Reshaping a nanobody against a bacterial cupin

The target is a bacterial cupin, possibly one domain of a larger protein. The nanobody's site on it is a patch of beta strands bordered by proline-rich loops. All structures and changes in binding described here come from computation, with nothing measured in a lab.

Target sequence: MDTTTVVPAVPSVPSVAFLADAATADLPPASPKPTSTTGQQETTRTLWQSPDGLAEVGVWECDPGHFTATRDGYDEFCQVLAGSATIRTEGGEAVELRPGSTLAMPAGWRGTWEVHETLRKVYVLRTHKAGA

Starting nanobody: QVQLVESGGGLVQPGRSLRLSCAASGYSISYKVMAWYRQAPGKQRELVASIQDNGNTYYADSVKGRFTISRDNGKNTVYLQMNSLKPEDTAVYYCNVGILGYWGQGTQVTVSS

The predicted pose of the binder on its target:
């Protein structure tokens, strides 16, 4: 029974999660952004979630307006692909974002975003504990 | 209002099968990585399986060859076919989208000899 029908364990090399062009990729229908003060809509397409549940890679887009944001228990690296925004750290300086801009928001970061032109970014989230 | 609703759990004997479903509402699963996690009493929640929008899958070693994740984006639903169930598979199973996103309330799977 077991010996002739059992498929041998094949060493598995993880497949690449791939998105040829994040700047133009289709995104799912947008939905209201909960922290927006101006009624913005946002949308996210996820590319990859690590097997341990600690990391996620995806593409996010949000229309013009204002929202508040925090990074409670996770870091975010991102690069802007399109659009423009001003990000302001609570109690700190503003940074202007345009295509090519790259930023890291470490865990504990708090601030506001003013989106001037529909903003699209690729992001990596890293949590410090599974289920964060 | 976004909801992920799991169904299909229950009490089964070892060696039997169950099929879990996760229906999403208020939120599209298209273009998302969907996942099943489980948590046994006294243990940390663990990833069981995940599936990318393009159909690529990942399985925890403990379930490879026994469990199959699939998706039907047209029905906004993700499935977990669980074959050859073992007592060690006893847990609450959760459907998930995004590590900071949405979780279902869970469905109990109990495998008892």
């Amino acid at each position: 029974m077991d010996t002739t029908t059992v498929v041998p364990a094949v060493p598995s090399v993880p497949s690449v999660a791939f998105l040829a062009d994040a700047a133009t990729a289709d995104l799912p229908p947008a939905s209201p952004k909960p922290t927006s003060t101006t009624g913005q809509q946002e949308t996210t397409r996820t590319l990859w979630q690590s097997p341990d549940g600690l990391a996620e890679v995806g593409v996010w887009e949000c229309d013009p307006g204002h929202f508040t944001a925090t990074r409670d228990g996770y870091d975010e690296f991102c690069q802007v692909l399109a659009g423009s925004a001003t990000i302001r750290t609570e109690g700190g300086e503003a940074v202007e974002l345009r295509p090519g801009s790259t930023l890291a928001m470490p865990a504990g970061w708090r601030g506001t975003w003013e989106v001037h032109e529909t903003l699209r970014k690729v992001y990596v989230l890293r949590t410090h504990k599974a289920g964060a | 209002q976004v909801q992920l609703v799991e169904s299909g759990g229950g009490l089964v004997q070892p060696g039997r099968s169950l099929r879990l479903s996760c229906a999403a509402s208020g939120y599209s699963i298209s273009y998302k990585v969907m996942a099943w996690y489980r948590q046994a009493p006294g243990k940390q929640r663990e990833l069981v399986a995940s599936i990318q929008d393009n159909g690529n899958t990942y399985y925890a070693d403990s379930v490879k060859g026994r469990f199959t994740i699939s998706r039907d984006n047209g029905k906004n639903t993700v499935y977990l076919q669980m074959n050859s169930l073992k007592p060690e598979d006893t847990a609450v199973y959760y459907c998930n989208v995004g590590i900071l996103g949405y979780w279902g309330q869970g469905t109990q799977v109990t495998v008892s000899s």

Residues are numbered sequentially along each chain, not by an antibody scheme. At the start, the nanobody's CDR1 loop lies against target Thr44 to Thr46, with binder Tyr31 hydrogen bonding to Thr46, backbone to backbone. In CDR3, the backbone of Ile99 hydrogen bonds to target Glu56. Every mutation is in the nanobody, and each mutant is built on and compared with the best design so far, called the working design.

1. What happens when Leu100 in CDR3 changes to Val? Result: the mutant ranks higher and becomes the working design. Val100 rests against target Tyr74 and Leu125, as leucine did. Elsewhere, binder Ser28 gains contact with target Pro29, and binder Tyr37 with target Ala130 and Gly131. The shorter side chain may let the nanobody settle differently while still covering this hydrophobic patch.

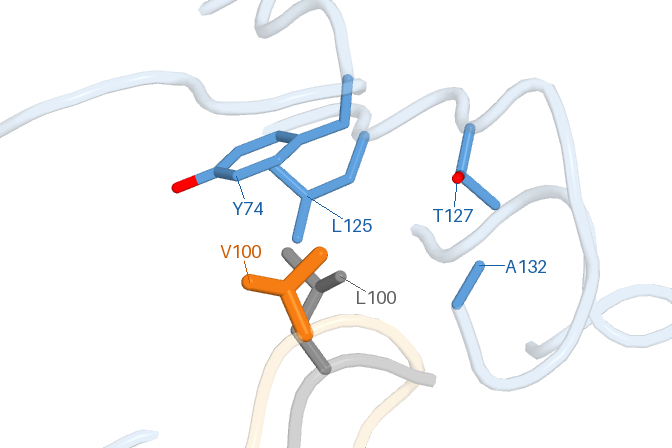
Leu100 to Val, with the old side chain in gray, the new one in orange, and target Tyr74, Leu125, Thr127 and Ala132 in blue. Throughout, dashed lines are the polar contacts of just the one model drawn; the description keeps to bonds found in a majority of the models.

2. What about Ser30 to Leu in CDR1 with Ile99 to Leu in CDR3? Result: the pair is predicted to boost binding, and both are kept. Ser30 only grazed target Pro28, whereas Leu30 sits against its nonpolar ring. Leu99 keeps the backbone hydrogen bond to target Glu56 and trades contact with Gln49 for Leu54 and Thr127. Either mutation could be improving the hydrophobic fit.

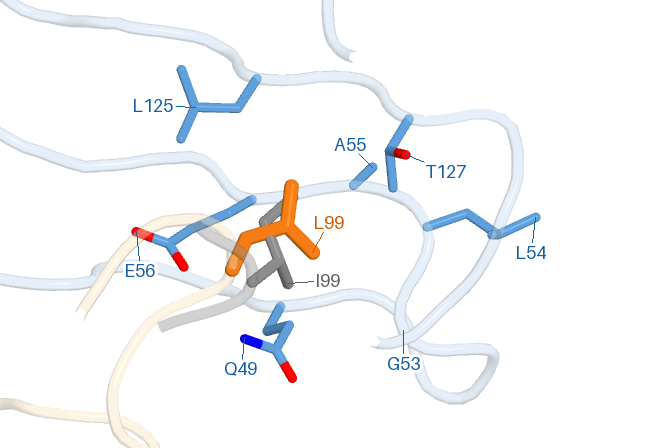
Ile99 to Leu among target Gln49, Gly53, Leu54, Ala55, Glu56, Leu125 and Thr127.

3. How does Val33 to Thr in CDR1 fare with Gly55 to Asp in CDR2? Result: this mutant ranks far lower. Val33 touches target Thr46 and Gln49, while binder Gly55 has no lasting contact. The mutant cannot be placed reliably on the target, so its contacts are unknown. Glycine allows backbone angles that aspartate finds harder, which could matter in this loop.

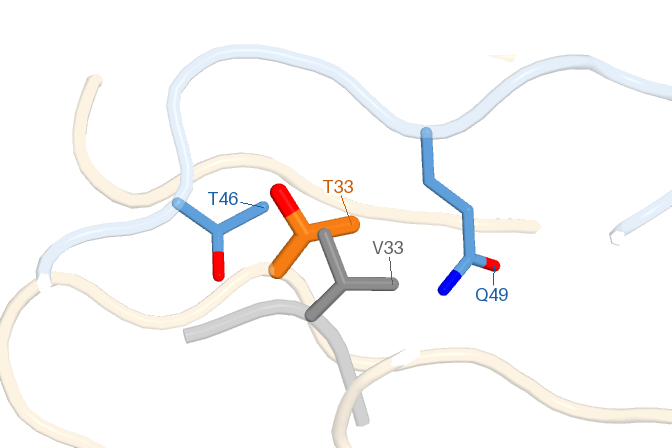
Val33 to Thr beside target Thr46 and Gln49.

4. And if Val33 to Thr comes with Asn56 to Ser in CDR2? Result: the mutant ranks lower. Thr33 meets target Thr46 and Gln49 just as valine does, and binder position 56 has no steady contact before or after. The contacts do not explain the drop.

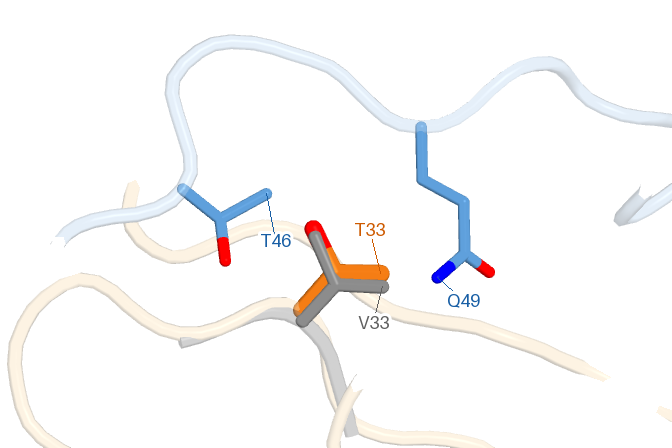
Val33 to Thr, with target Thr46 and Gln49 nearby.

5. What do Leu30 to Glu, Lys32 to Gln, Leu99 to Arg and Val100 to Pro do together? Result: they are predicted to diminish binding sharply. No dependable pose emerges. All four original residues touch the target: Leu30 at Pro28, Lys32 at Thr44, and the CDR3 pair around Leu125. Charges on largely nonpolar surfaces and a proline restricting CDR3 are plausible causes, though none is isolated.

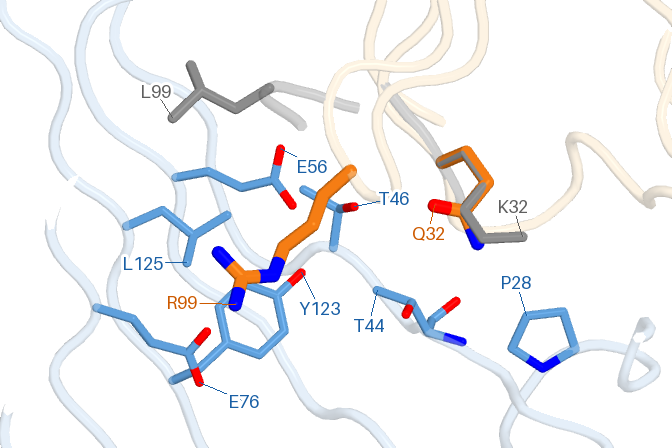
Leu99 to Arg and Lys32 to Gln, overlaid on the working design's pose, with target Pro28, Thr44, Thr46, Glu56, Glu76, Tyr123 and Leu125.

6. What does Val33 to Thr do alone? Result: it ranks lower, so valine stays. Both side chains contact target Thr46 and Gln49. Threonine has nearly valine's shape but swaps a methyl for a hydroxyl, which may be costly to shield from water in this setting. That could account for mutant 4, and suggests that Gly55 to Asp adds to the larger loss in mutant 3.

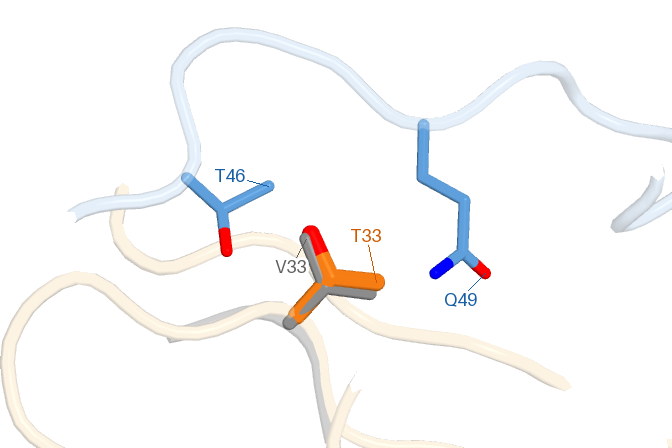
Val33 to Thr next to target Thr46 and Gln49.

7. Does Tyr58 to Val in CDR2 make a difference? Result: the ranking is essentially unchanged, and the working design keeps tyrosine. Either residue leans on target Pro51, so a small nonpolar group seems to serve about as well as an aromatic ring.

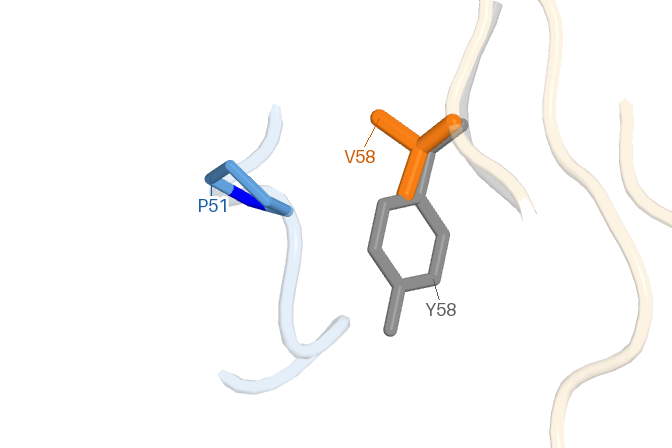
Tyr58 to Val beside target Pro51.

8. What follows from Asp53 to Gly in CDR2 with Leu99 to Val? Result: predicted binding diminishes. Binder position 53 makes no steady contact either way. Val99 retains the hydrogen bond to target Glu56 and picks up Gln49, but loses target Gly53, Leu54, Leu125 and Thr127. Valine is probably too short to span this patch, although a more flexible CDR2 could also contribute.

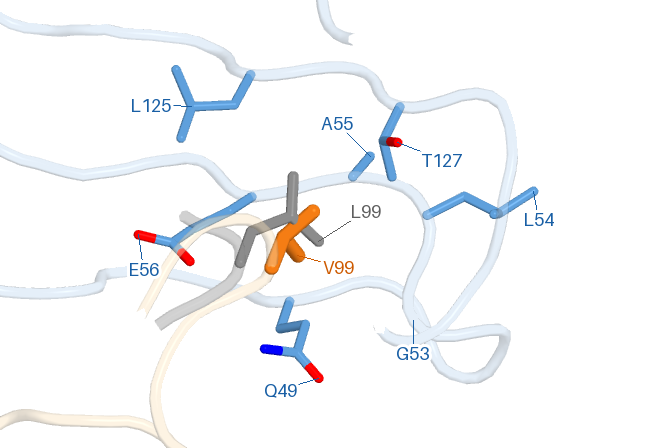
Leu99 to Val among target Gln49, Gly53, Leu54, Ala55, Glu56, Leu125 and Thr127.

9. How about Val33 to Tyr with Tyr102 to Met in CDR3? Result: the pair ranks lower. Tyr33 reaches the same target residues as valine, Thr46 and Gln49, so its bulk brings no new partners. Met102 loses the faint contacts that tyrosine made with target Pro32, Pro34 and Glu42. Either mutation could be responsible.

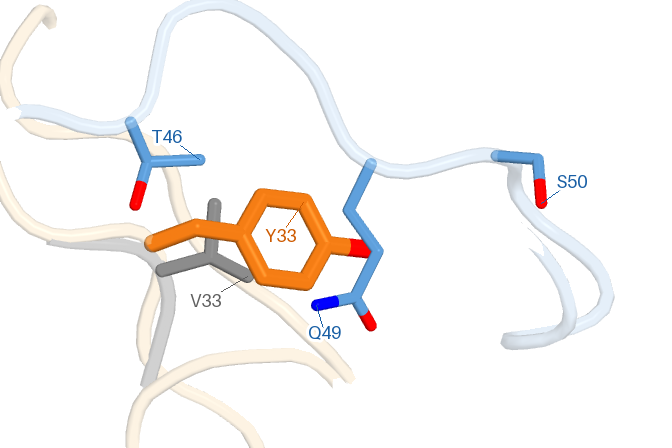
Val33 to Tyr near target Thr46, Gln49 and Ser50.

10. What is the effect of Leu99 to Tyr? Result: it is predicted to diminish binding greatly. Leucine fits between the target's Gly53 to Glu56 stretch and its Leu125 and Thr127, while the mutant has no convincing placement. A long, rigid ring is probably too much for that space.

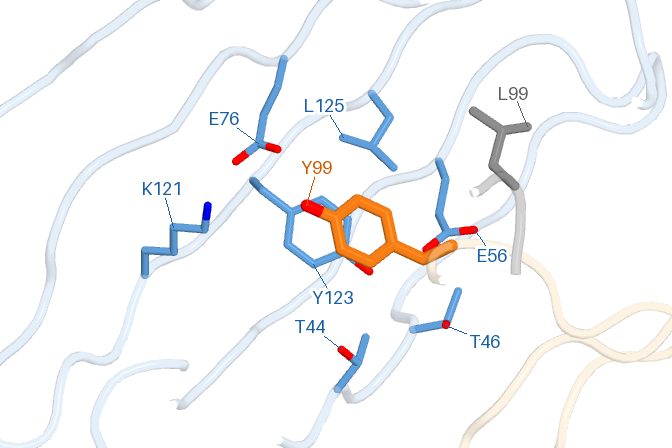
Leu99 to Tyr, overlaid on the working design's pose, with target Thr44, Thr46, Glu56, Glu76, Lys121, Tyr123 and Leu125.

11. What if CDR1 takes Ile29 to Leu, Val33 to Thr and Met34 to Leu, while CDR2 takes Asp53 to Pro? Result: the mutant ranks higher, and all four mutations enter the working design. Pro53 meets target Thr46, where aspartate had no steady partner. Thr33 keeps target Gln49 but leaves Thr46, and binder Gln52 gains a hydrogen bond to the Gln49 backbone. Positions 29 and 34 still lack steady contacts. Since Thr33 alone ranks lower, its companions apparently offset or remove its cost, perhaps because proline takes over at Thr46.

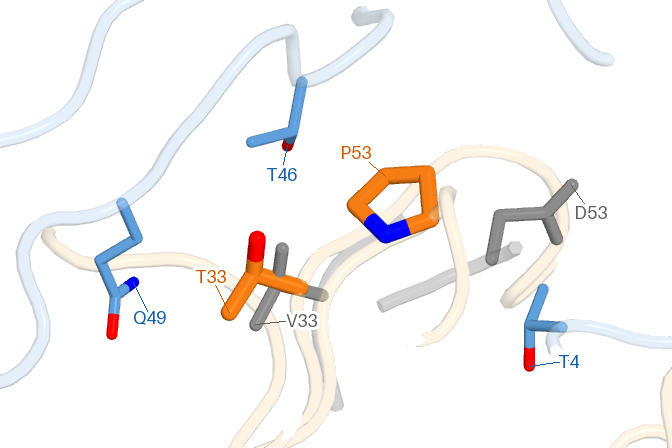
Val33 to Thr and Asp53 to Pro with target Thr4, Thr46 and Gln49.

12. How do Tyr31 to Arg, Lys32 to Arg, Thr33 to Leu and Tyr102 to Ala fare? Result: the combination ranks far lower. Its position on the target is unresolved. In the working design, Tyr31 lies against target Pro28 and Arg45, Lys32 against Thr44 and Thr33 against Gln49, while Tyr102 brushes Pro34. Binder Arg31 might repel target Arg45, but the other mutations could matter as much.

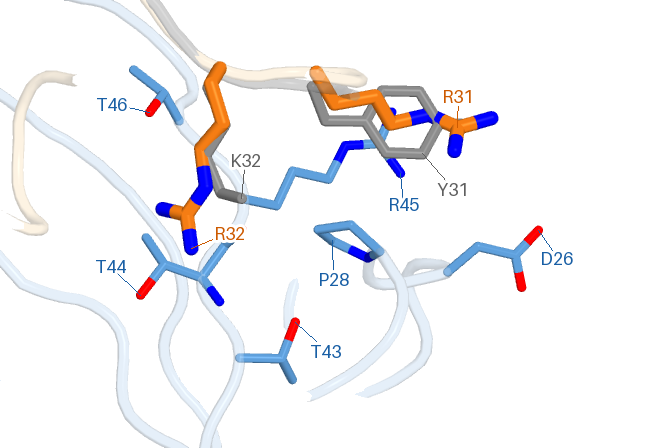
Tyr31 to Arg and Lys32 to Arg, overlaid on the working design's pose, with target Asp26, Pro28, Thr43, Thr44, Arg45 and Thr46.

13. What comes of Pro53 to Leu? Result: predicted binding diminishes steeply. Proline sits against target Thr46, whereas leucine only skims Arg45 and Thr46. A new contact between binder Tyr31 and target Asp26 does not compensate. Both side chains are nonpolar, so proline's compact shape or constrained backbone is probably what counts.

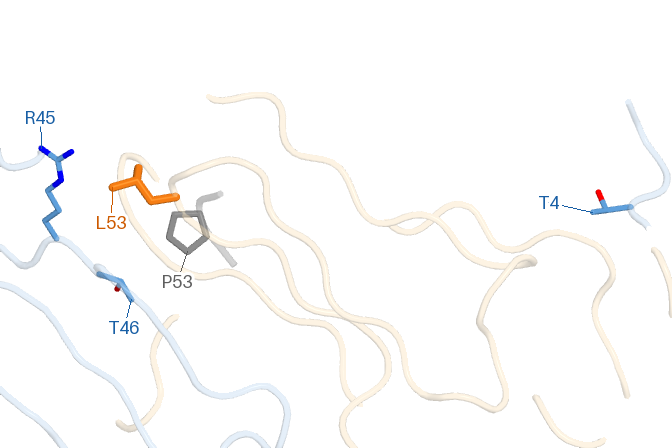
Pro53 to Leu near target Thr4, Arg45 and Thr46.

14. Does Gly26 to His in CDR1 change anything? Result: the mutant ranks about level, and glycine stays. Both residues make only glancing contact with target Ser31, which suggests a tolerant position at the rim of the interface.

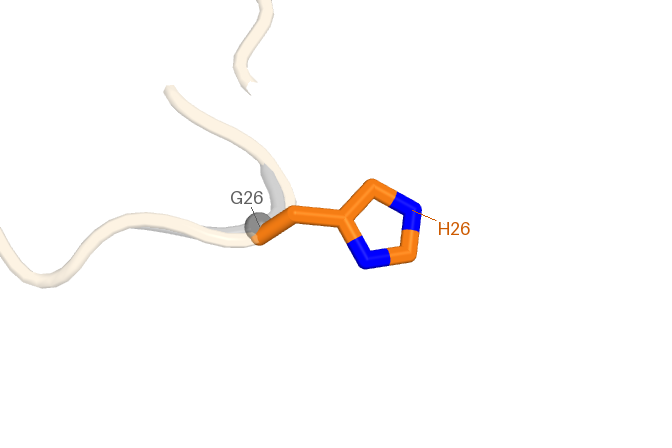
Gly26 to His, with no target residue close enough to be drawn.

15. What about Lys32 to Leu? Result: this single mutation ranks far lower. Lysine lies against target Thr44, and with leucine no reliable pose is found. The position may need a slender, flexible chain or a positive charge, but the contacts cannot say which.

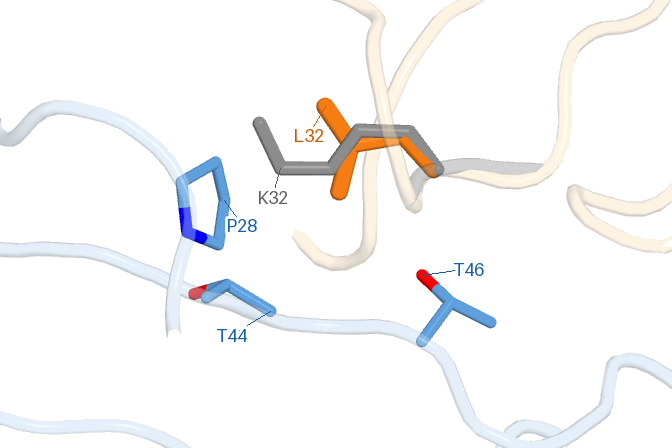
Lys32 to Leu, overlaid on the working design's pose, with target Pro28, Thr44 and Thr46.

16. What happens with Tyr27 to Leu in CDR1 and Gly98 to Ile in CDR3? Result: together they are predicted to diminish binding severely. Tyr27 lightly touches target Ser31, and Gly98 grazes target Gln49 and Glu56. The mutant yields no trustworthy complex. Isoleucine might crowd the target or distort the loop beside Leu99, though losing the tyrosine could also unsettle CDR1.

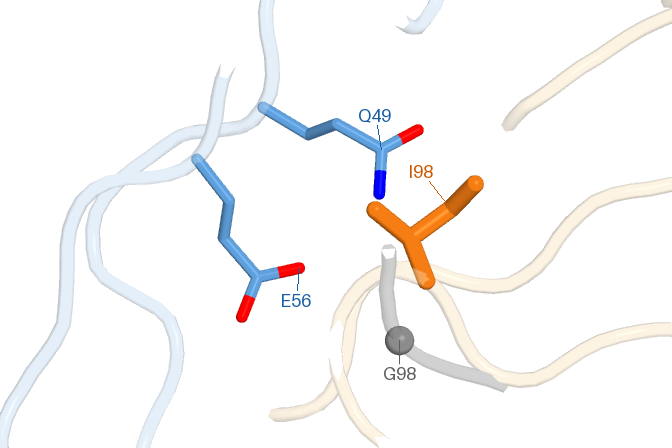
Gly98 to Ile, overlaid on the working design's pose, with target Gln49 and Glu56.

The best design overall is mutant 11, which ranks far higher than the start and has a confidently predicted interface. It carries Ile29 to Leu, Ser30 to Leu, Val33 to Thr, Met34 to Leu, Asp53 to Pro, Ile99 to Leu and Leu100 to Val.

Final nanobody: QVQLVESGGGLVQPGRSLRLSCAASGYSLLYKTLAWYRQAPGKQRELVASIQPNGNTYYADSVKGRFTISRDNGKNTVYLQMNSLKPEDTAVYYCNVGLVGYWGQGTQVTVSS

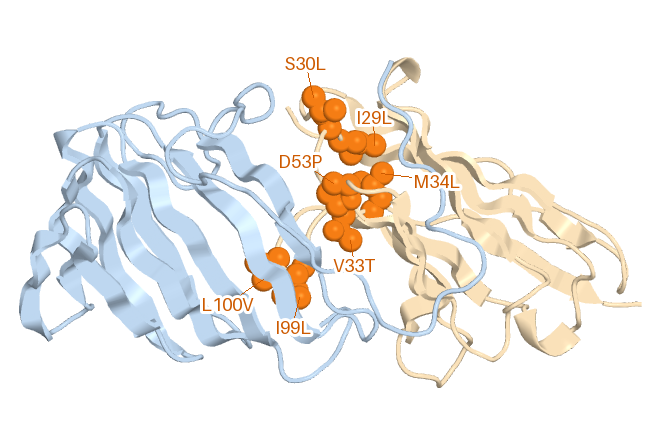
The final complex, with the target in pale blue, the nanobody in pale orange and side chains that differ from the start as orange spheres.

For this target, the predictions favor carefully sized aliphatic side chains in CDR3. Leu99 spans the patch from target Leu54 to Leu125 while its backbone hydrogen bonds to Glu56, and Val100 covers target Tyr74 and Leu125. In CDR1, they favor keeping Lys32 against target Thr44. Leu30 and Tyr31 supply nonpolar surface around target Pro28, though neither is tested alone. In CDR2, they prefer compact, rigid Pro53 at target Thr46, with binder Gln52 bonding to the target's Gln49 backbone.

The predictions argue against tyrosine at binder position 99, leucine at 32 or 53, and threonine at 33 without its accompanying mutations. Combined mutants also suggest caution about adding charge at nonpolar contacts, shortening Leu99, or replacing binder Gly55 and Gly98. Binder positions 26 and 58 each tolerate the one substitution tried.